Q: The target is a DUF4258 domain-containing protein from Chloroflexota: MSSGEADYTAAVISSHASVEMARRRVSEAAVRAVLANPGRRELVRTGRVVLTSLGEPGPSGRAYVLRVFVDADRSPMVVVTVYRSSKIGKYWSKP

The starting nanobody, numbered sequentially rather than by an antibody scheme, is: DVQLQASGGGSVQAGGSLRLSCVASQNLDDDWLMGWYRQVPGSQRERVALIYGDAIQYAGSVEGRFTISRDNAKNSIYLQMNNLKPEDSAVYYCRAARDGYYWGQGTQVTVSS

Backbone model:
């Protein structure tokens, strides 16, 4: 658990995000794992961040990233949407 | 299919280093998602490090201390573990994933204070 930085583990999942998770077959456990230990953290705009992690592969073994969008300027913070992508290089470029 | 052989575990004092190796039975290219996991008795396996192409991700508890690397010419991945702590003690497993996934046998790491 990270300390001294923003703690995303307390974020609540919005109803819109829950619908997106069901549609994209993304579990709450997977979203919580990203919130606890994001691979990358980027500002989308003031007050909104995107957290990006490599996902656990399903039965296919195919690699993907999971992107979790959080309104960090709310109390509690809110997961506003989630999506997954196989375009890992698009979202995980080395500096 | 793919068989993975993990090695390099052992006993070391806190602050020490170990290097784990995982050798695959066939060529693994950058399209394989490779990783190291660890398990303490009575707990679920936890992810330690993943590598896919240029993408590398570590568990927060090991970031800055552990380095995953890949040598495709030797069909191998490695985990360099520096500044080891007693809480790093576990059985370490490697995993390869592409069109299915495969686990290696574990290698024990024991860190004494």
């Amino acid at each position: 658990m990270s300390s001294g930085e923003a703690d995303y583990t307390a974020a609540v999942i919005s109803s819109h995000a829950s619908v997106e998770m069901a549609r994209r077959r993304v579990s709450e456990a997977a979203v919580r794992a990203v919130l606890a230990n994001p691979g990358r953290r980027e500002l989308v705009r003031t007050g909104r961040v995107v957290l990006t992690s490599l996902g656990e592969p399903g039965p296919s073994g195919r690699a993907y990233v999971l992107r979790v969008f959080v309104d960090a300027d709310r109390s509690p913070m809110v997961v506003v949407t989630v999506y997954r992508s196989s375009k890992i290089g698009k979202y995980w470029s080395k500096p | 299919d793919v068989q993975l052989q993990a090695s390099g575990g052992g006993s070391v004092q806190a602050g020490g280093s170990l290097r784990l190796s995982c050798v695959a039975s066939q060529n693994l290219d950058d399209d394989w998602l490779m990783g190291w996991y660890r398990q303490v008795p009575g707990s679920q396996r936890e992810r330690v490090a993943l590598i896919y192409g240029d993408a590398i991700q570590y568990a927060g508890s090991v970031e800055g201390r552990f380095t995953i690397s890949r040598d495709n010419a030797k069909n191998s991945i490695y985990l360099q573990m520096n500044n080891l702590k007693p809480e790093d003690s576990a059985v370490y497993y490697c995993r390869a994933a592409r069109d299915g996934y495969y686990w290696g046998q574990g290698t024990q790491v024991t860190v004494s204070s």

A: All structures and binding outcomes here are computed predictions, and none is a measurement.

Q: How does the first round, D99S in the binder's CDR3, turn out?

A: It ranks worse than the starting design, which remains the incumbent. Binder D99 hydrogen-bonds to target S60, backbone to backbone. Serine could do likewise, and the variant has no reliable pose, so the loss is unexplained.

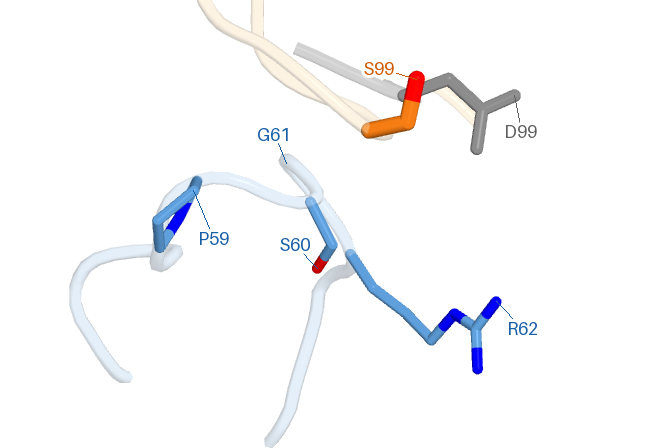
D99S is overlaid on the incumbent's pose near target P59 to R62, with the old side chain gray, the new one orange and target residues blue. In every panel, a dashed line is a polar contact in that particular model; the description keeps to bonds found in a majority of the models.

Q: What about A59Y in CDR2?

A: That is predicted to be harmful. Binder A59 only grazes target N37. Tyrosine may be too bulky for this edge of the interface, though its placement is uncertain.

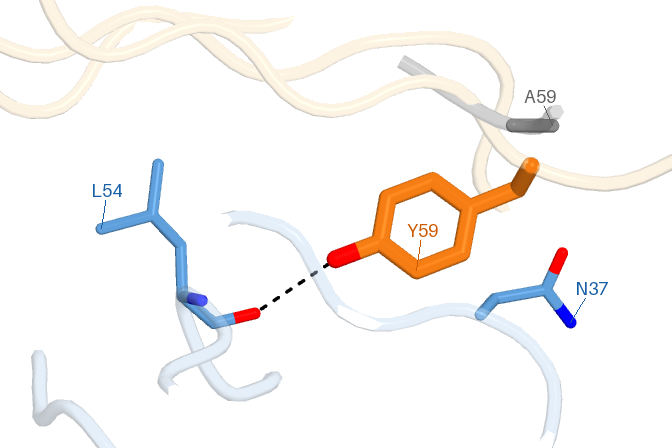
A59Y is shown with target N37 and L54.

Q: And R95H in CDR3?

A: It ranks worse. Binder R95 forms a salt bridge with target E56 and rests against target P57. The variant cannot be placed confidently, but histidine, shorter and mostly neutral, probably gives up the charge pairing.

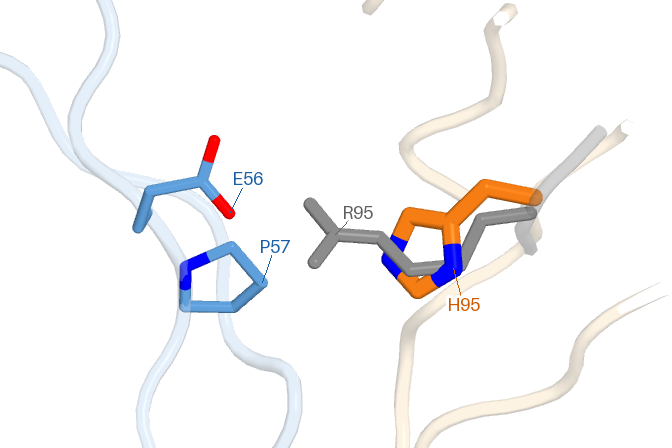
R95H is overlaid on the incumbent's pose beside target E56 and P57.

Q: What does R98N do in the same loop?

A: The prediction is that it harms binding. Binder R98 only brushes target S60 and G61, and no dependable pose emerges with asparagine. Such faint contacts do not explain the result.

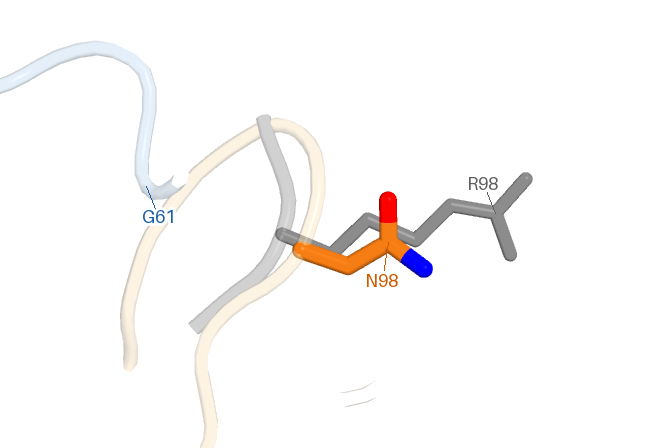
R98N is shown with target G61.

Q: How does I56L in CDR2 fare?

A: Worse than the incumbent. Binder I56 hardly reaches target W92, and the leucine variant's pose is unresolved. Isoleucine's branching near the backbone might support the local fold.

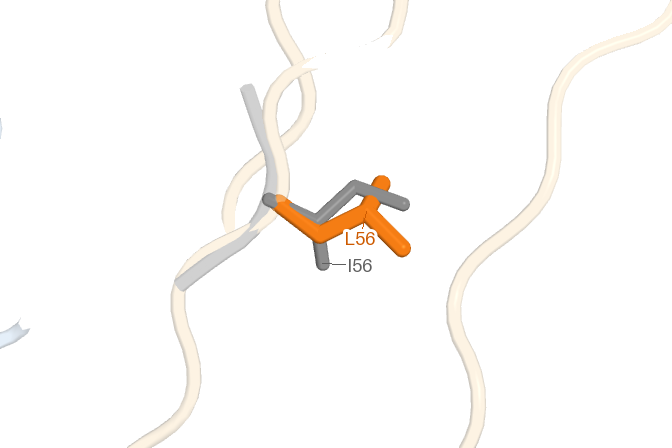
I56L is overlaid on the incumbent's pose, with no target residue close enough to draw.

Q: And next door, A55S?

A: This ranks worse too. Binder A55 nestles against target L54 and W92. Serine's position is uncertain, but a hydroxyl plausibly sits poorly on that hydrophobic patch.

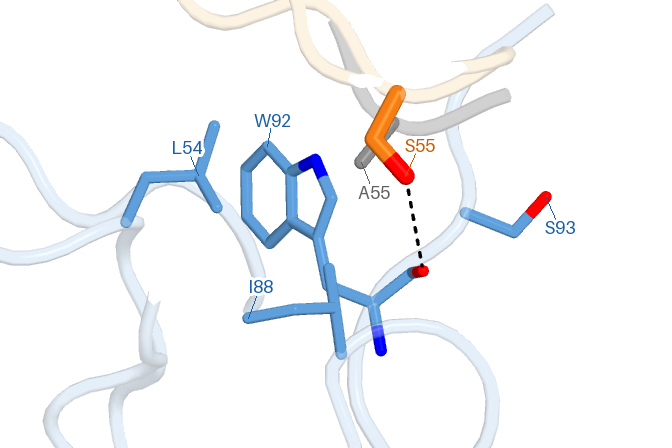
A55S is shown with target L54, I88, W92 and S93.

Q: What happens with R95F?

A: It ranks far worse. Phenylalanine could in principle cover target P57, but it cannot replace arginine's salt bridge to target E56. That is the likely cost, although there is no trustworthy pose to inspect.

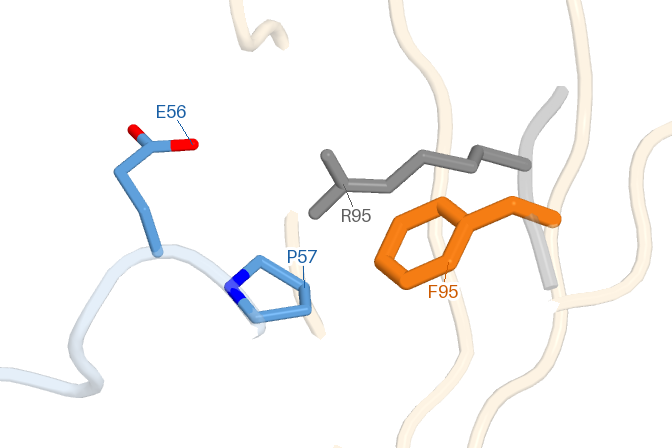
R95F is shown with target E56 and P57.

Q: Where does Y58K in CDR2 land?

A: About level, so it is predicted to be harmless, but it is not carried forward. Either residue hydrogen-bonds to target N37 through its own backbone, which may explain the tolerance. Elsewhere, binder Y101 gains contact with target G58.

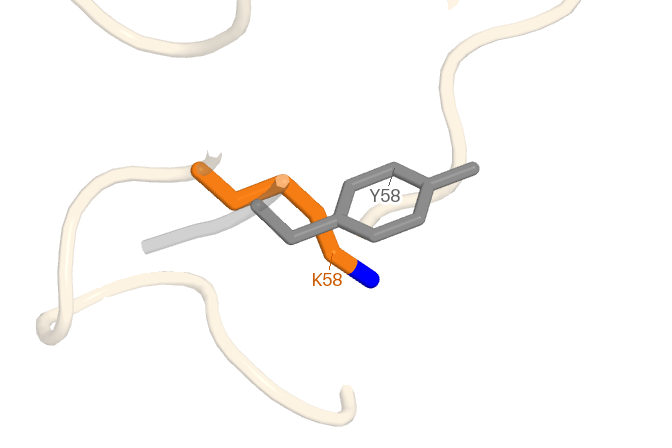
Y58K is shown with no target residue close enough to draw.

Q: What about A55S+D99E?

A: The pair ranks worse. With the pose uncertain, so is the fate of binder A55's contacts with target L54 and W92, and of binder D99's backbone bond to target S60. A55S is unfavorable alone, so D99E need not be responsible.

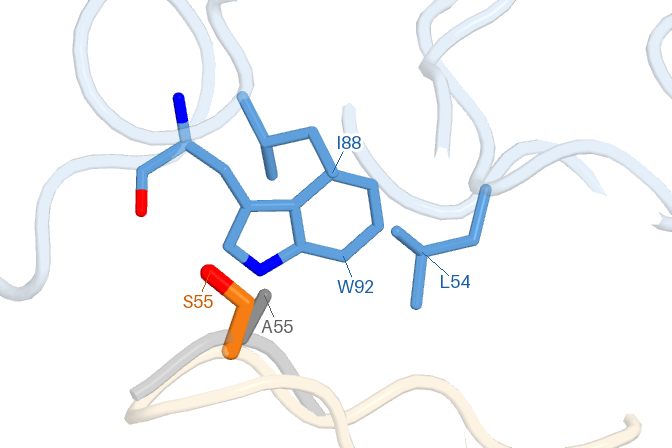
A55S is overlaid on the incumbent's pose near target L54, I88 and W92.

Q: And R95Y?

A: It is predicted to be very harmful and yields no reliable pose. Like histidine and phenylalanine, tyrosine lacks arginine's long, positively charged arm, again suggesting that target E56 needs that partner.

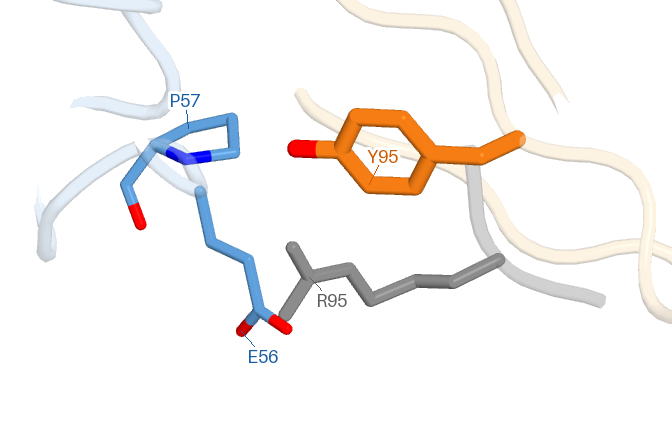
R95Y is shown with target E56 and P57.

Q: How does Y101N in CDR3 do?

A: It ranks better and becomes the incumbent. Binder Y101 merely skims target G58 and P59, whereas asparagine hydrogen-bonds to the backbone of target G58. A compact amide seems to suit this loop, where glycine leaves the main chain accessible.

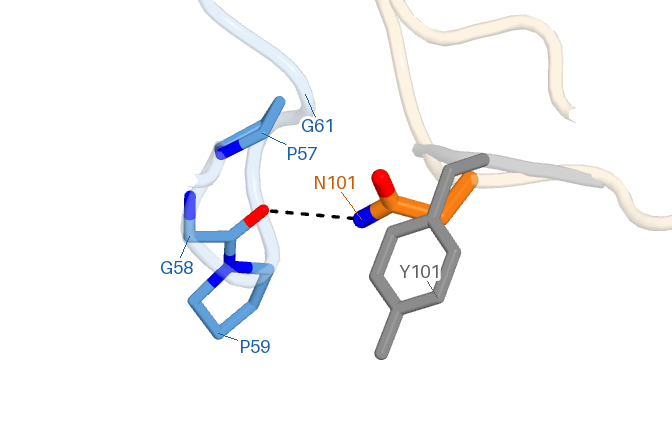
Y101N is shown with target P57, G58, P59 and G61.

Q: What comes of adding D54L+R98K, in CDR2 and CDR3?

A: Together they are predicted to be helpful, and both are kept. In the incumbent, binder D54 has no consistent contact, while leucine lightly touches the target from W92 to P95. Binder K98 retains arginine's backbone-to-backbone hydrogen bond with target G61. The new contacts may contribute, but this round cannot divide the credit.

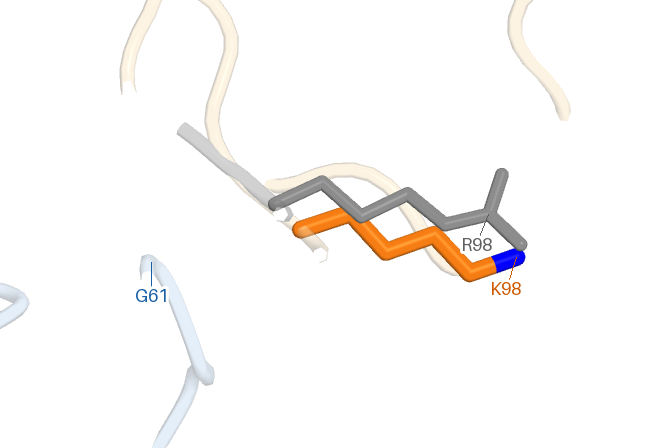
R98K is shown with target G61.

Q: And Q57K in CDR2?

A: That ranks far worse. Binder Q57 hydrogen-bonds to target S53 and the backbones of target N37 and L54, while fitting against target G39, S53 and W92. The variant has no settled pose. An amide both donates and accepts hydrogen bonds, so lysine, a charged donor, probably cannot sustain this network.

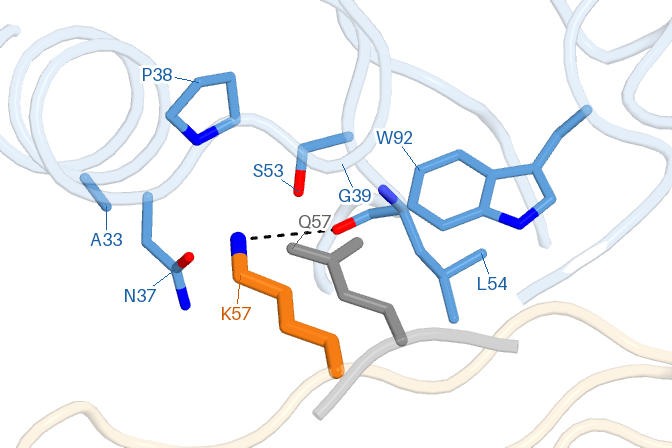
Q57K is shown with target residues including N37, G39, S53, L54 and W92.

Q: What does A97L in CDR3 do?

A: It is predicted to do considerable harm. Binder A97 tucks against target P57 and G61. Leucine may crowd this loop, although the variant cannot be positioned well enough to tell.

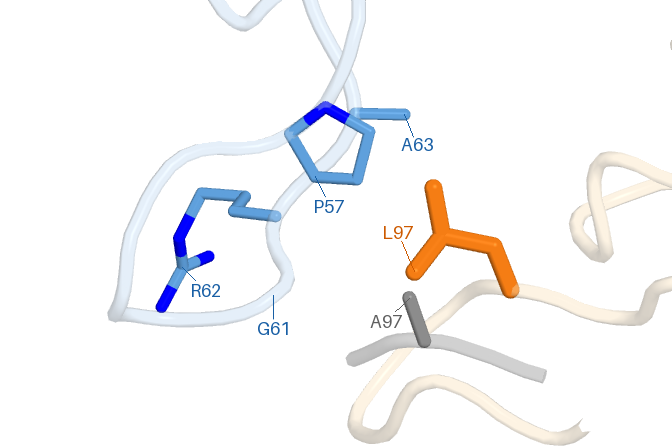
A97L is shown with target P57, G61, R62 and A63.

Q: How about L33Y+R95Y, pairing CDR1 with CDR3?

A: The combination ranks far worse. Binder Y33 keeps leucine's contacts with target P57 and A63 and adds target L54. Binder Y95 still meets target P57, but the salt bridge to target E56 is gone, and binder Q57 loses its bond to the target N37 backbone. R95Y is the likelier cause given its earlier result, while the effect of L33Y alone is unknown.

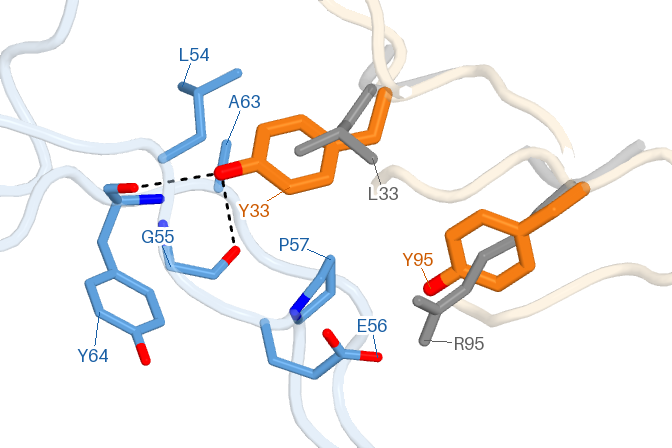
L33Y+R95Y is shown with target residues including L54, E56, P57 and A63.

Q: What happens with the reversal N101Y?

A: It ranks worse, so asparagine stays. In this incumbent, binder N101 hydrogen-bonds to the backbones of target G58 and P59. Tyrosine makes only glancing contact with target P57, G58, P59 and G61, which supports the idea that those bonds matter.

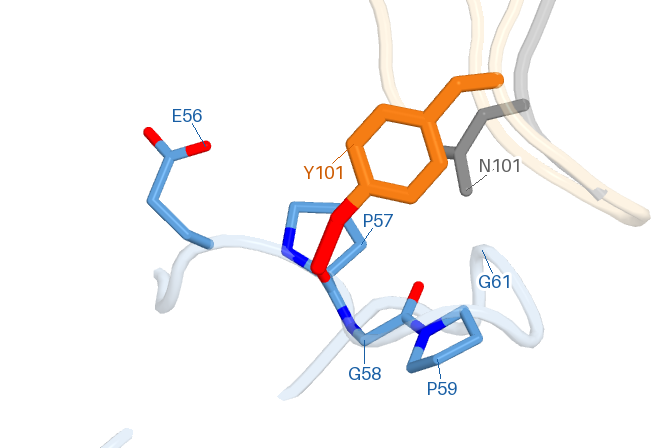
N101Y is shown with target E56 to P59 and G61.

Q: And Y52I in CDR2?

A: This change ranks better and joins the incumbent. Binder Y52 lies against target A63 and I88, whereas isoleucine meets target L54 and I88. Framework R47 of the binder also gains a hydrogen bond to the target G55 backbone. A smaller, branched hydrocarbon may fit the two aliphatic target residues more snugly.

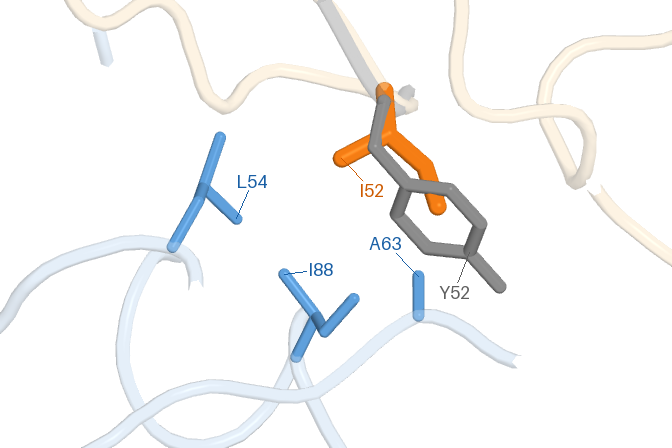
Y52I is shown with target L54, A63 and I88.

Q: How does L50W+A55D, with both changes in CDR2, compare?

A: It ranks far worse than the incumbent. Binder L50 and A55 both lean on target L54, and the alanine also meets target W92. The variant's pose is unclear. Tryptophan may overfill the space, and aspartate may put a charge on a hydrophobic patch, but neither can be singled out.

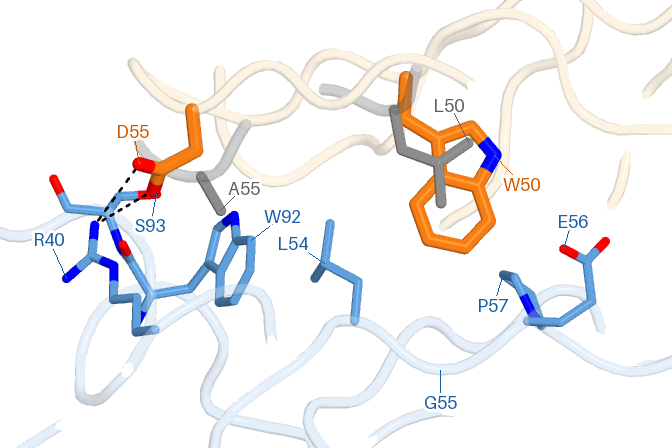
L50W+A55D is shown with target residues including L54, G55, E56 and W92.

Q: What about L54G, at the binder's own position 54?

A: It is predicted to be harmful, and leucine is retained. Binder L54 now rests on target S93 and K94, while glycine only grazes target W92. Binder A55 also loses contact with target L54. Removing the side chain probably costs packing and may loosen CDR2.

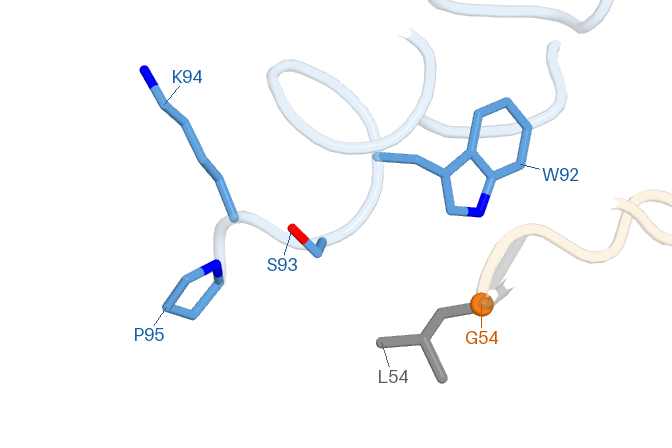
L54G is shown with target W92, S93, K94 and P95.

Q: Which design ranks best overall?

A: The one carrying Y52I+D54L+R98K+Y101N. It ranks far better than the start, and its interface is predicted with confidence. Its sequence is: DVQLQASGGGSVQAGGSLRLSCVASQNLDDDWLMGWYRQVPGSQRERVALIIGLAIQYAGSVEGRFTISRDNAKNSIYLQMNNLKPEDSAVYYCRAAKDGNYWGQGTQVTVSS

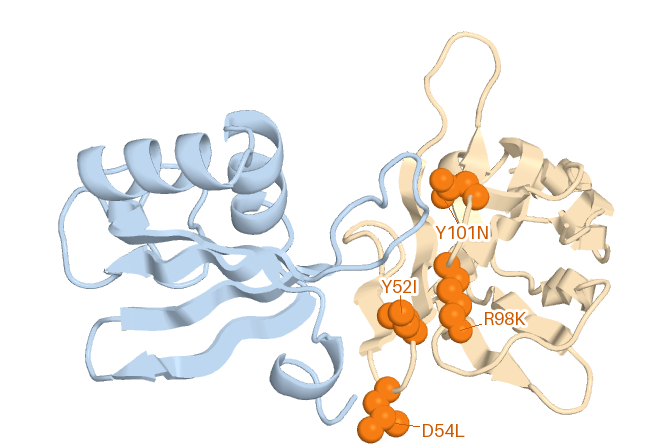
The whole final complex is shown with the target pale blue, the binder pale orange and the side chains that differ from the start as orange spheres.

Q: What does this target want from a binder?

A: The predictions favor two polar anchors. One is binder R95, paired with target E56, which also receives a salt bridge from binder R47 and a hydrogen bond from binder Y37. The other is binder Q57, whose neutral amide links target S53 with the backbones of target N37 and L54.

Beside these, they favor aliphatic side chains of modest size. Binder L50, I52 and A55 cover the patch formed by target L54, I88 and W92. Binder L33 meets target P57 and A63, and binder L54 reaches target S93 and K94. Along the target loop from P57 to G61, the preference is for a small residue at binder position 97 and a compact hydrogen-bond donor at 101, with binder K98 and G100 bonding through their backbones.

The predictions argue most strongly against phenylalanine or tyrosine at binder position 95, lysine at 57, added bulk at 97 and the L50W+A55D pair. They also disfavor histidine at 95, a polar group at 55 and glycine at 54. Light or backbone-only contact does not make a position free to vary, since the changes at binder 56, 59 and 99, and asparagine at 98, all rank worse.